Side-chain changes in a nanobody modelled against HxsD

The starting design is a 121-residue nanobody (VHH) that sits with its three CDR loops against a largely helical face of the His-Xaa-Ser system protein HxsD from Bacteroidota. All structures are predictions, and every verdict on binding is computed from them rather than measured.

Target sequence, possibly one domain of the protein: MKDIIKLNNELHFSLNEEIYSEDVVYKCFYWYGADFNIDINKIDSMFLINITSKLDSINHNELLVKIKQDLIDFKLRDIVTKETKNIRELLIAKAFAHFESDDNPLTEISDPIGFDPTNF

Starting design: QVQLVESGGGLVQAGGSLRLSCAASGFTGDVWRMEWYRQAPGKEREGVASIYISGHGTRYADSVKGRFTISRDNAKNTVYLQMNSLKPEDTAVYYCNVEELIGKYSSVEYWGQGTQVTVSA

Here is the predicted structure of the unmutated complex.
């Protein structure tokens, strides 16, 4: 988080796309729309975030602490989602190939990964 | 019950235009992201365009930039794909994909049944 500008009821800063993916940025700030007007622009690999409170004033430091924590939480969830998506797609392809085999069907779809996606 | 209804596909000559629609209904949460994918015979499914609930943050595959435009109507929960200057290589089944927020960090994806787009030379 860089180039922080604090004005009356406004907060402006930039986020690096290499640190925070587009999904992370948009999903995170989606939840701010009830109390804030959020404007997100992307220039090259930087997101420019402009936040305006719907009220006359804001506590900039309190809002920044919340945003920093939320960005971490959404980033962690995004990493887990993307890593498990690839694993799920591989497991589905493996199960599909097993299901359509003309050989004696194997009954060990849940091995060797150590858990069955249906139990997860 | 969640439903995605795609429409607007068909046969068109090269250089022509089509407008795809995907009407999304039956959601209890917000549809925060809507996307179009396509799959040509014998090829992997690829992303075509995406749009976030704000109407900003559109993304396009390089092969369609400048020719295709994604948009959404949040009141109708409908996403559109305006396809201009169509080429034979745009021939594919086009799929609507939407992501519903079911919690602060949790979401579910849904896929439409697909609509065929055929571009003749």

Residues are numbered sequentially along each chain, not by an antibody scheme. The binder's CDR1 and CDR2 meet the target helix bearing E22, D23, Y26, K27 and Y30. Binder W32 and Y52 lie against it, while binder R33, R59 and E99 form salt bridges with target D23, E22 and K27, respectively. CDR3 covers target W31 and extends to a second helix bearing D70, D73, F74 and R77. All changes are made in the binder, and each design is built on and compared with the current lead, the best design so far.

Design 1. D30E, Y52L and Y105F together underperform the starting design in silico. Originally, binder D30 hydrogen-bonds to target Y30, binder Y52 to target D23, and binder Y105 to target D73. The changes lengthen the first side chain and strip the hydroxyls from the other two, which could disturb these bonds. The variant cannot be placed reliably, however, so the cause is unresolved.

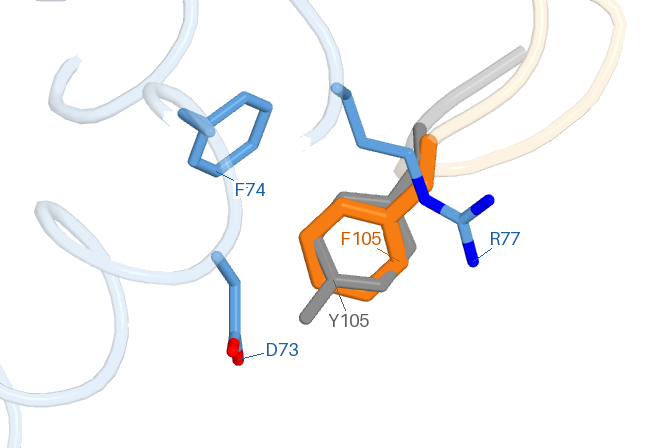
Y105F beside target D73, F74 and R77, with the old side chain gray, the new one orange and target residues blue. These views use one predicted model apiece and draw its polar contacts as dashes; only those that persist from model to model count as bonds in the text.

Design 2. Y105F alone performs on a par with the current lead in silico and is not retained. The CDR3 phenylalanine gives up the hydrogen bond to target D73 but still rests against D73, F74 and R77. The hydroxyl thus appears dispensable, which points to D30E, Y52L or the combination as the problem in design 1.

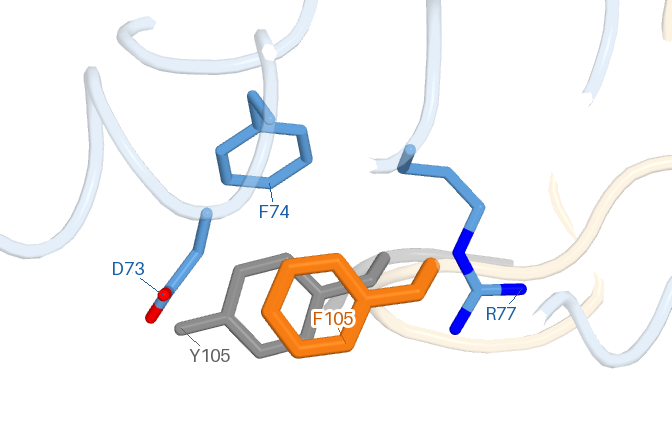
Y105F with target D73, F74 and R77.

Design 3. The CDR3 changes K104R, Y105S and S107N are predicted to destabilize the complex. In the current lead, binder K104 contacts target W31 and F74 and pairs with D70, while binder S107 only grazes target K27. Serine is probably too small to replace the ring at 105, but no dependable model emerges and the changes cannot be separated.

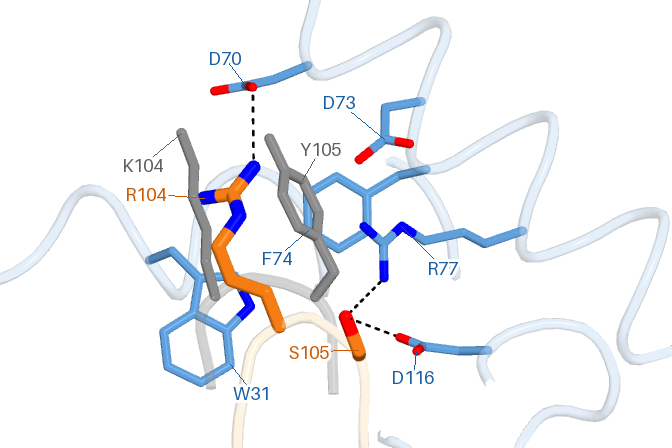
K104R and Y105S near target W31, D70, D73, F74, R77 and D116.

Design 4. With K104P alone, the binder underperforms in silico. Lysine supplies a salt bridge to target D70, a long chain against W31 and F74, and a backbone hydrogen bond to W31. Proline has neither the charge nor the reach, and it constrains the backbone. Any of these could matter, as the new binding geometry is uncertain.

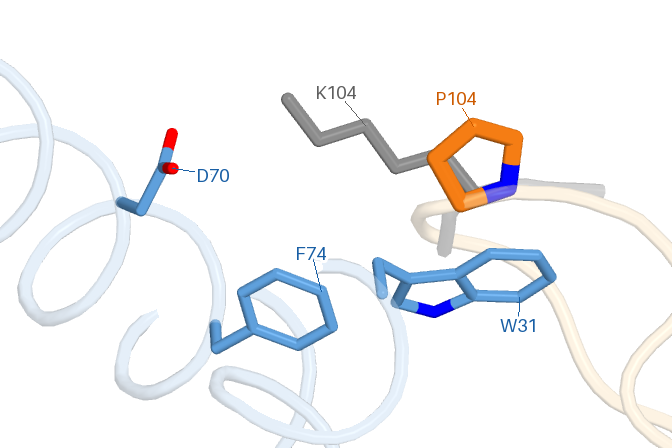
K104P with target W31, D70 and F74.

Design 5. Combining Y52S, L101R and G103A is predicted to destabilize the complex severely, and no trustworthy arrangement is found. Serine removes the CDR2 ring that covers target E22, D23 and Y26. In CDR3, arginine brings positive charge to where leucine meets target K27, Y30 and W31, and alanine replaces a flexible glycine at the edge of W31. Lost packing and repulsion from K27 are plausible contributors.

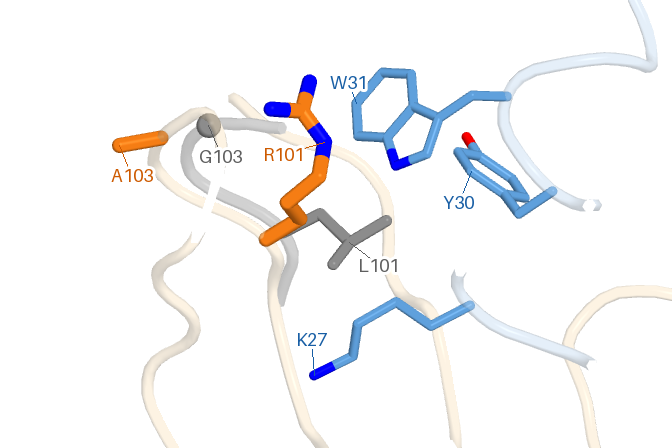
L101R and G103A laid onto the earlier design's pose, with target K27, Y30 and W31.

Design 6. S54V, in CDR2, outperforms the current lead in silico. Serine only brushes target Y26, whereas valine nestles against Y26, F29, Y30 and I38, so burial of this hydrophobic patch is the likely benefit. The binder also shifts: its S107 gains a hydrogen bond to target K27, and its R59 approaches the like-charged target K42. Binder K104 loses its salt bridge to target D70, and Y105 its hydrogen bond to target D73. This design becomes the current lead.

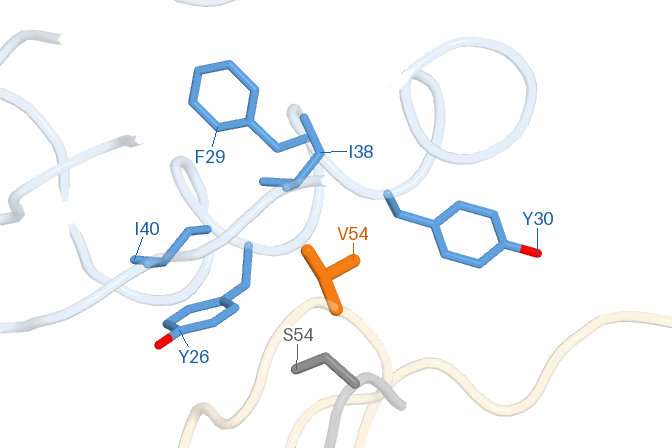
S54V with target Y26, F29, Y30, I38 and I40.

Design 7. I53D leaves predicted stability essentially unchanged. Aspartate lies against target Y30 as isoleucine does, and binder W32 gains contact with the same ring. This CDR2 position apparently does not require a hydrophobic side chain. The current lead keeps I53.

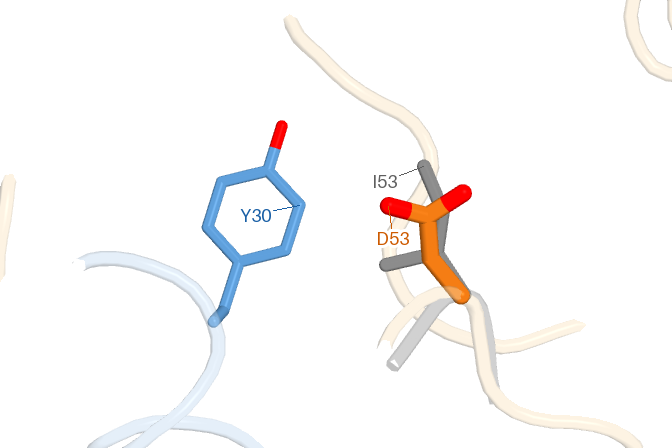
I53D next to target Y30.

Design 8. I53V, L101D and Y105K jointly underperform by a wide margin in silico. Valine trims the side chain touching target Y30. Aspartate at 101 puts a charge beside target Y30 and W31, and lysine replaces the ring at 105 with a positive charge near target R77. The CDR3 changes are the likelier culprits, given the tolerance seen at 53, but the variant's placement is too uncertain to confirm this.

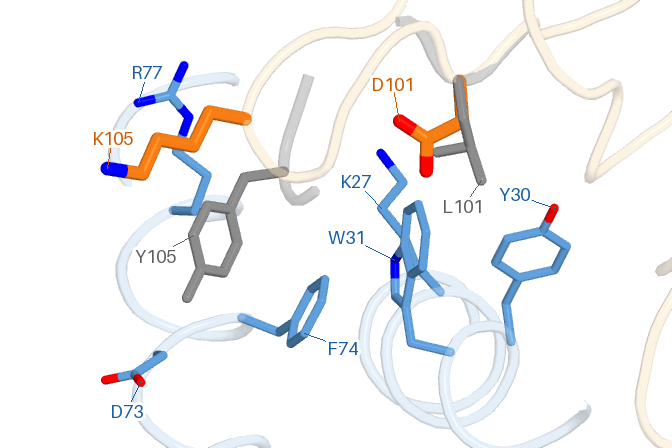
L101D and Y105K laid onto the earlier design's pose, with target K27, Y30, W31, D73, F74 and R77.

Design 9. A large destabilization is predicted for D30I, I53L and Y105Q. Isoleucine cannot reproduce the side-chain hydrogen bond from binder D30 to target Y30, and leucine reshapes another contact with that residue. Glutamine removes the aromatic surface facing target D73, F74 and R77. No reliable model is available, although every design so far without a ring at 105 underperforms.

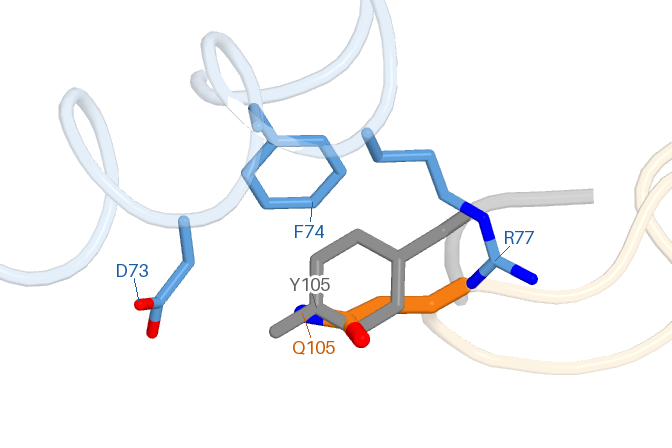
Y105Q with target D73, F74 and R77.

Design 10. The set L101E, K104R and S107E strongly underperforms in silico and yields no convincing binding mode. In the current lead, binder L101 lies against target K27 and Y30, K104 against target W31 and F74, and S107 hydrogen-bonds to target K27. Two glutamates might seem to suit K27, but losing the nonpolar side chain at 101 may cost more than charge pairing returns. No single change is isolated.

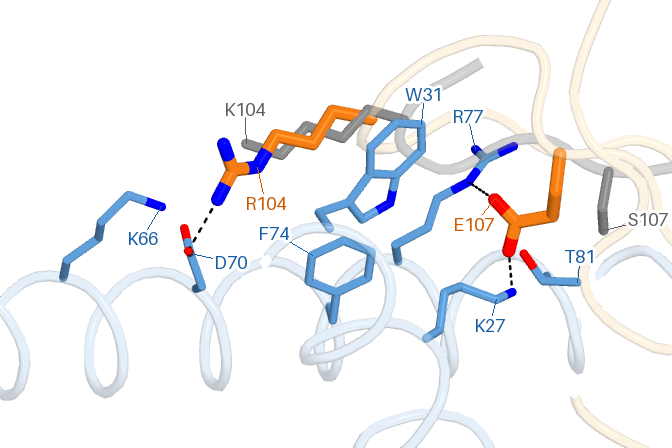
K104R and S107E among target K27, W31, K66, D70, F74, R77 and T81.

Design 11. D30P, K104R and S106D together are predicted to stabilize the complex. Proline stays against target Y30 without the former hydrogen bond. Arginine keeps the backbone bond to target W31 and restores the salt bridge to D70, despite nearing the positive K66. Position 106, previously without a consistent contact, now forms a salt bridge with target R77. Binder Y105 gains a backbone hydrogen bond to target K27, while binder E99 loses its pairing with that lysine. The new salt bridges may explain the gain, though no change can be credited alone. All three enter the current lead.

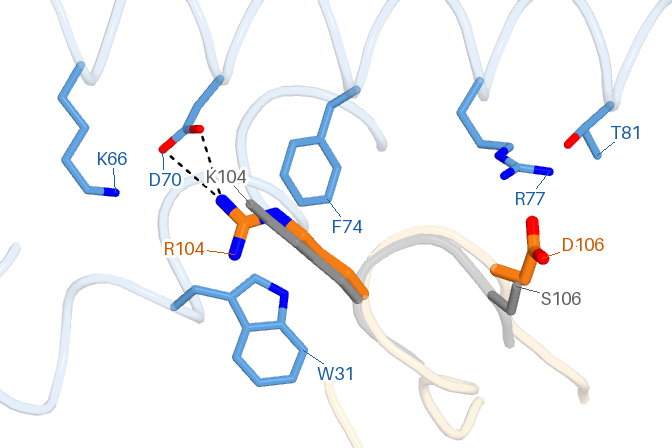
K104R and S106D with target W31, K66, D70, F74, R77 and T81.

Design 12. G103V underperforms the current lead in silico. Like glycine, valine makes only marginal contact with target W31. Binder E99 regains its salt bridge to target K27, but binder Y52 loses the hydrogen bond it now makes to target E22. These contacts do not clearly explain the result; the loop may need glycine's flexibility.

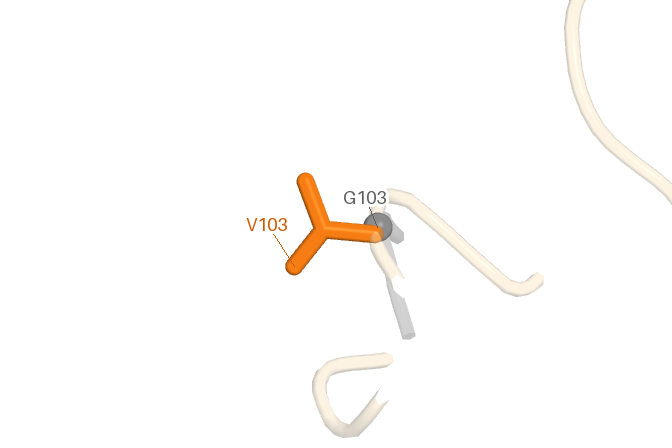
G103V, with no target residue close enough to be drawn.

Design 13. Y52D, Y105F and S107D are predicted to destabilize the complex sharply, leaving its geometry undetermined. Aspartate at 52 replaces a ring that contacts target E22 and Y26 with a charge that could repel E22. Because Y105F is neutral in an earlier background, suspicion falls on Y52D or on S107D, which alters a hydrogen-bond partner of target K27.

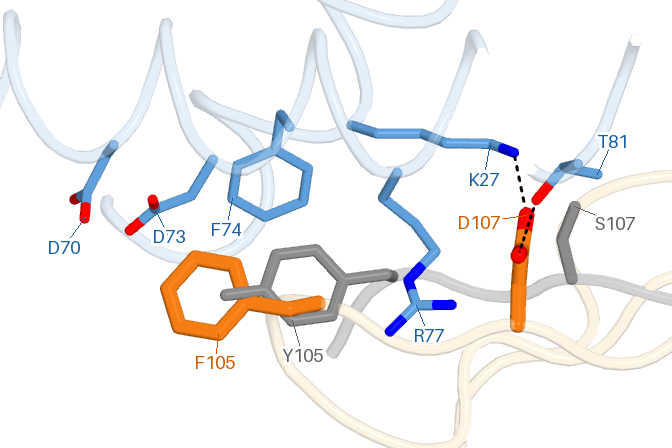
Y105F and S107D near target K27, D70, D73, F74, R77 and T81.

Design 14. L101F outperforms in silico and becomes the current lead. Phenylalanine touches the same target residues as leucine: K27, Y30 and W31. Its broader face presumably fits the aromatic rings and the lysine's hydrocarbon chain better. A nonpolar preference would also fit the poor showing of designs with arginine, aspartate or glutamate here.

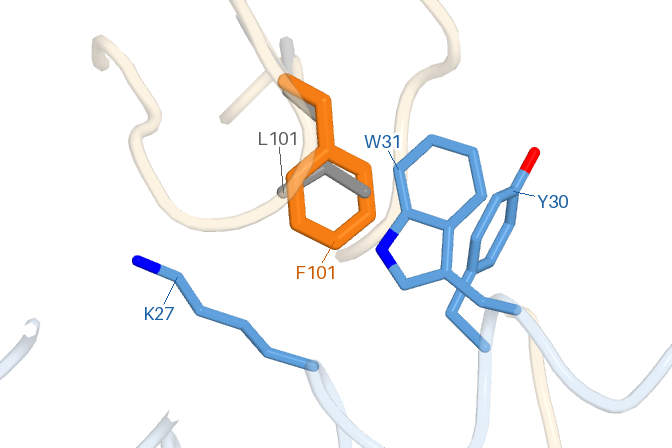
L101F with target K27, Y30 and W31.

Design 15. P30K, S50T and I51L in combination are predicted to stabilize the complex, and all are retained. Proline rests on target Y30 and W31, whereas lysine only skims them, and binder I53 loses its contact with target Y30. Positions 50 and 51 have no persistent target contact before or after. The contacts do not account for the improvement.

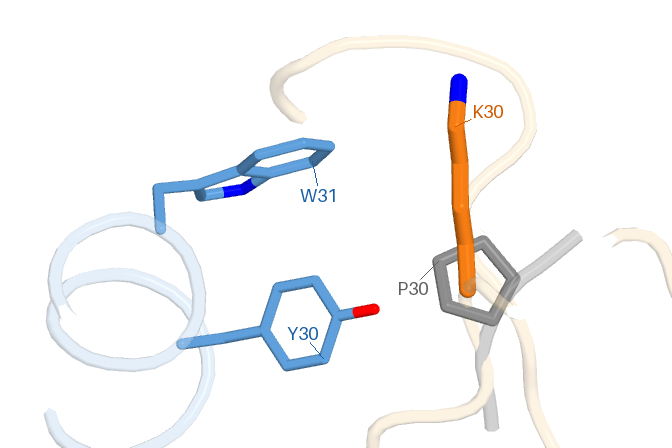
P30K beside target Y30 and W31.

Design 15 is the best overall. It far outperforms the start in silico, has a confidently predicted interface, and carries D30K, S50T, I51L, S54V, L101F, K104R and S106D.

Final design: QVQLVESGGGLVQAGGSLRLSCAASGFTGKVWRMEWYRQAPGKEREGVATLYIVGHGTRYADSVKGRFTISRDNAKNTVYLQMNSLKPEDTAVYYCNVEEFIGRYDSVEYWGQGTQVTVSA

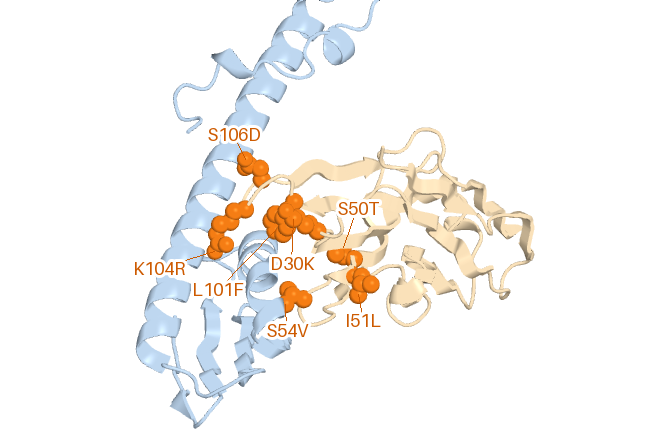
The final complex, with the target pale blue, the binder pale orange and side chains that differ from the start as orange spheres.

Against HxsD, the predictions favor nonpolar coverage of the aromatic surface: valine at binder 54 for target Y26, F29, Y30 and I38, and phenylalanine at 101 for target K27, Y30 and W31. They also favor rings at binder 52, facing target E22 and Y26, and at 105, facing target F74 and R77, although the evidence for needing them comes from combined changes. Binder W32, never varied, adds to this core.

Around it, the best model pairs binder R33, R59, R104 and D106 with target D23, E22, D70 and R77, respectively, and binder S107 hydrogen-bonds to target K27. Binder positions 30 and 53 appear more permissive. The predictions argue against proline at 104 and valine at 103 and, less directly, against charge at 101 or loss of the ring at 52 or 105.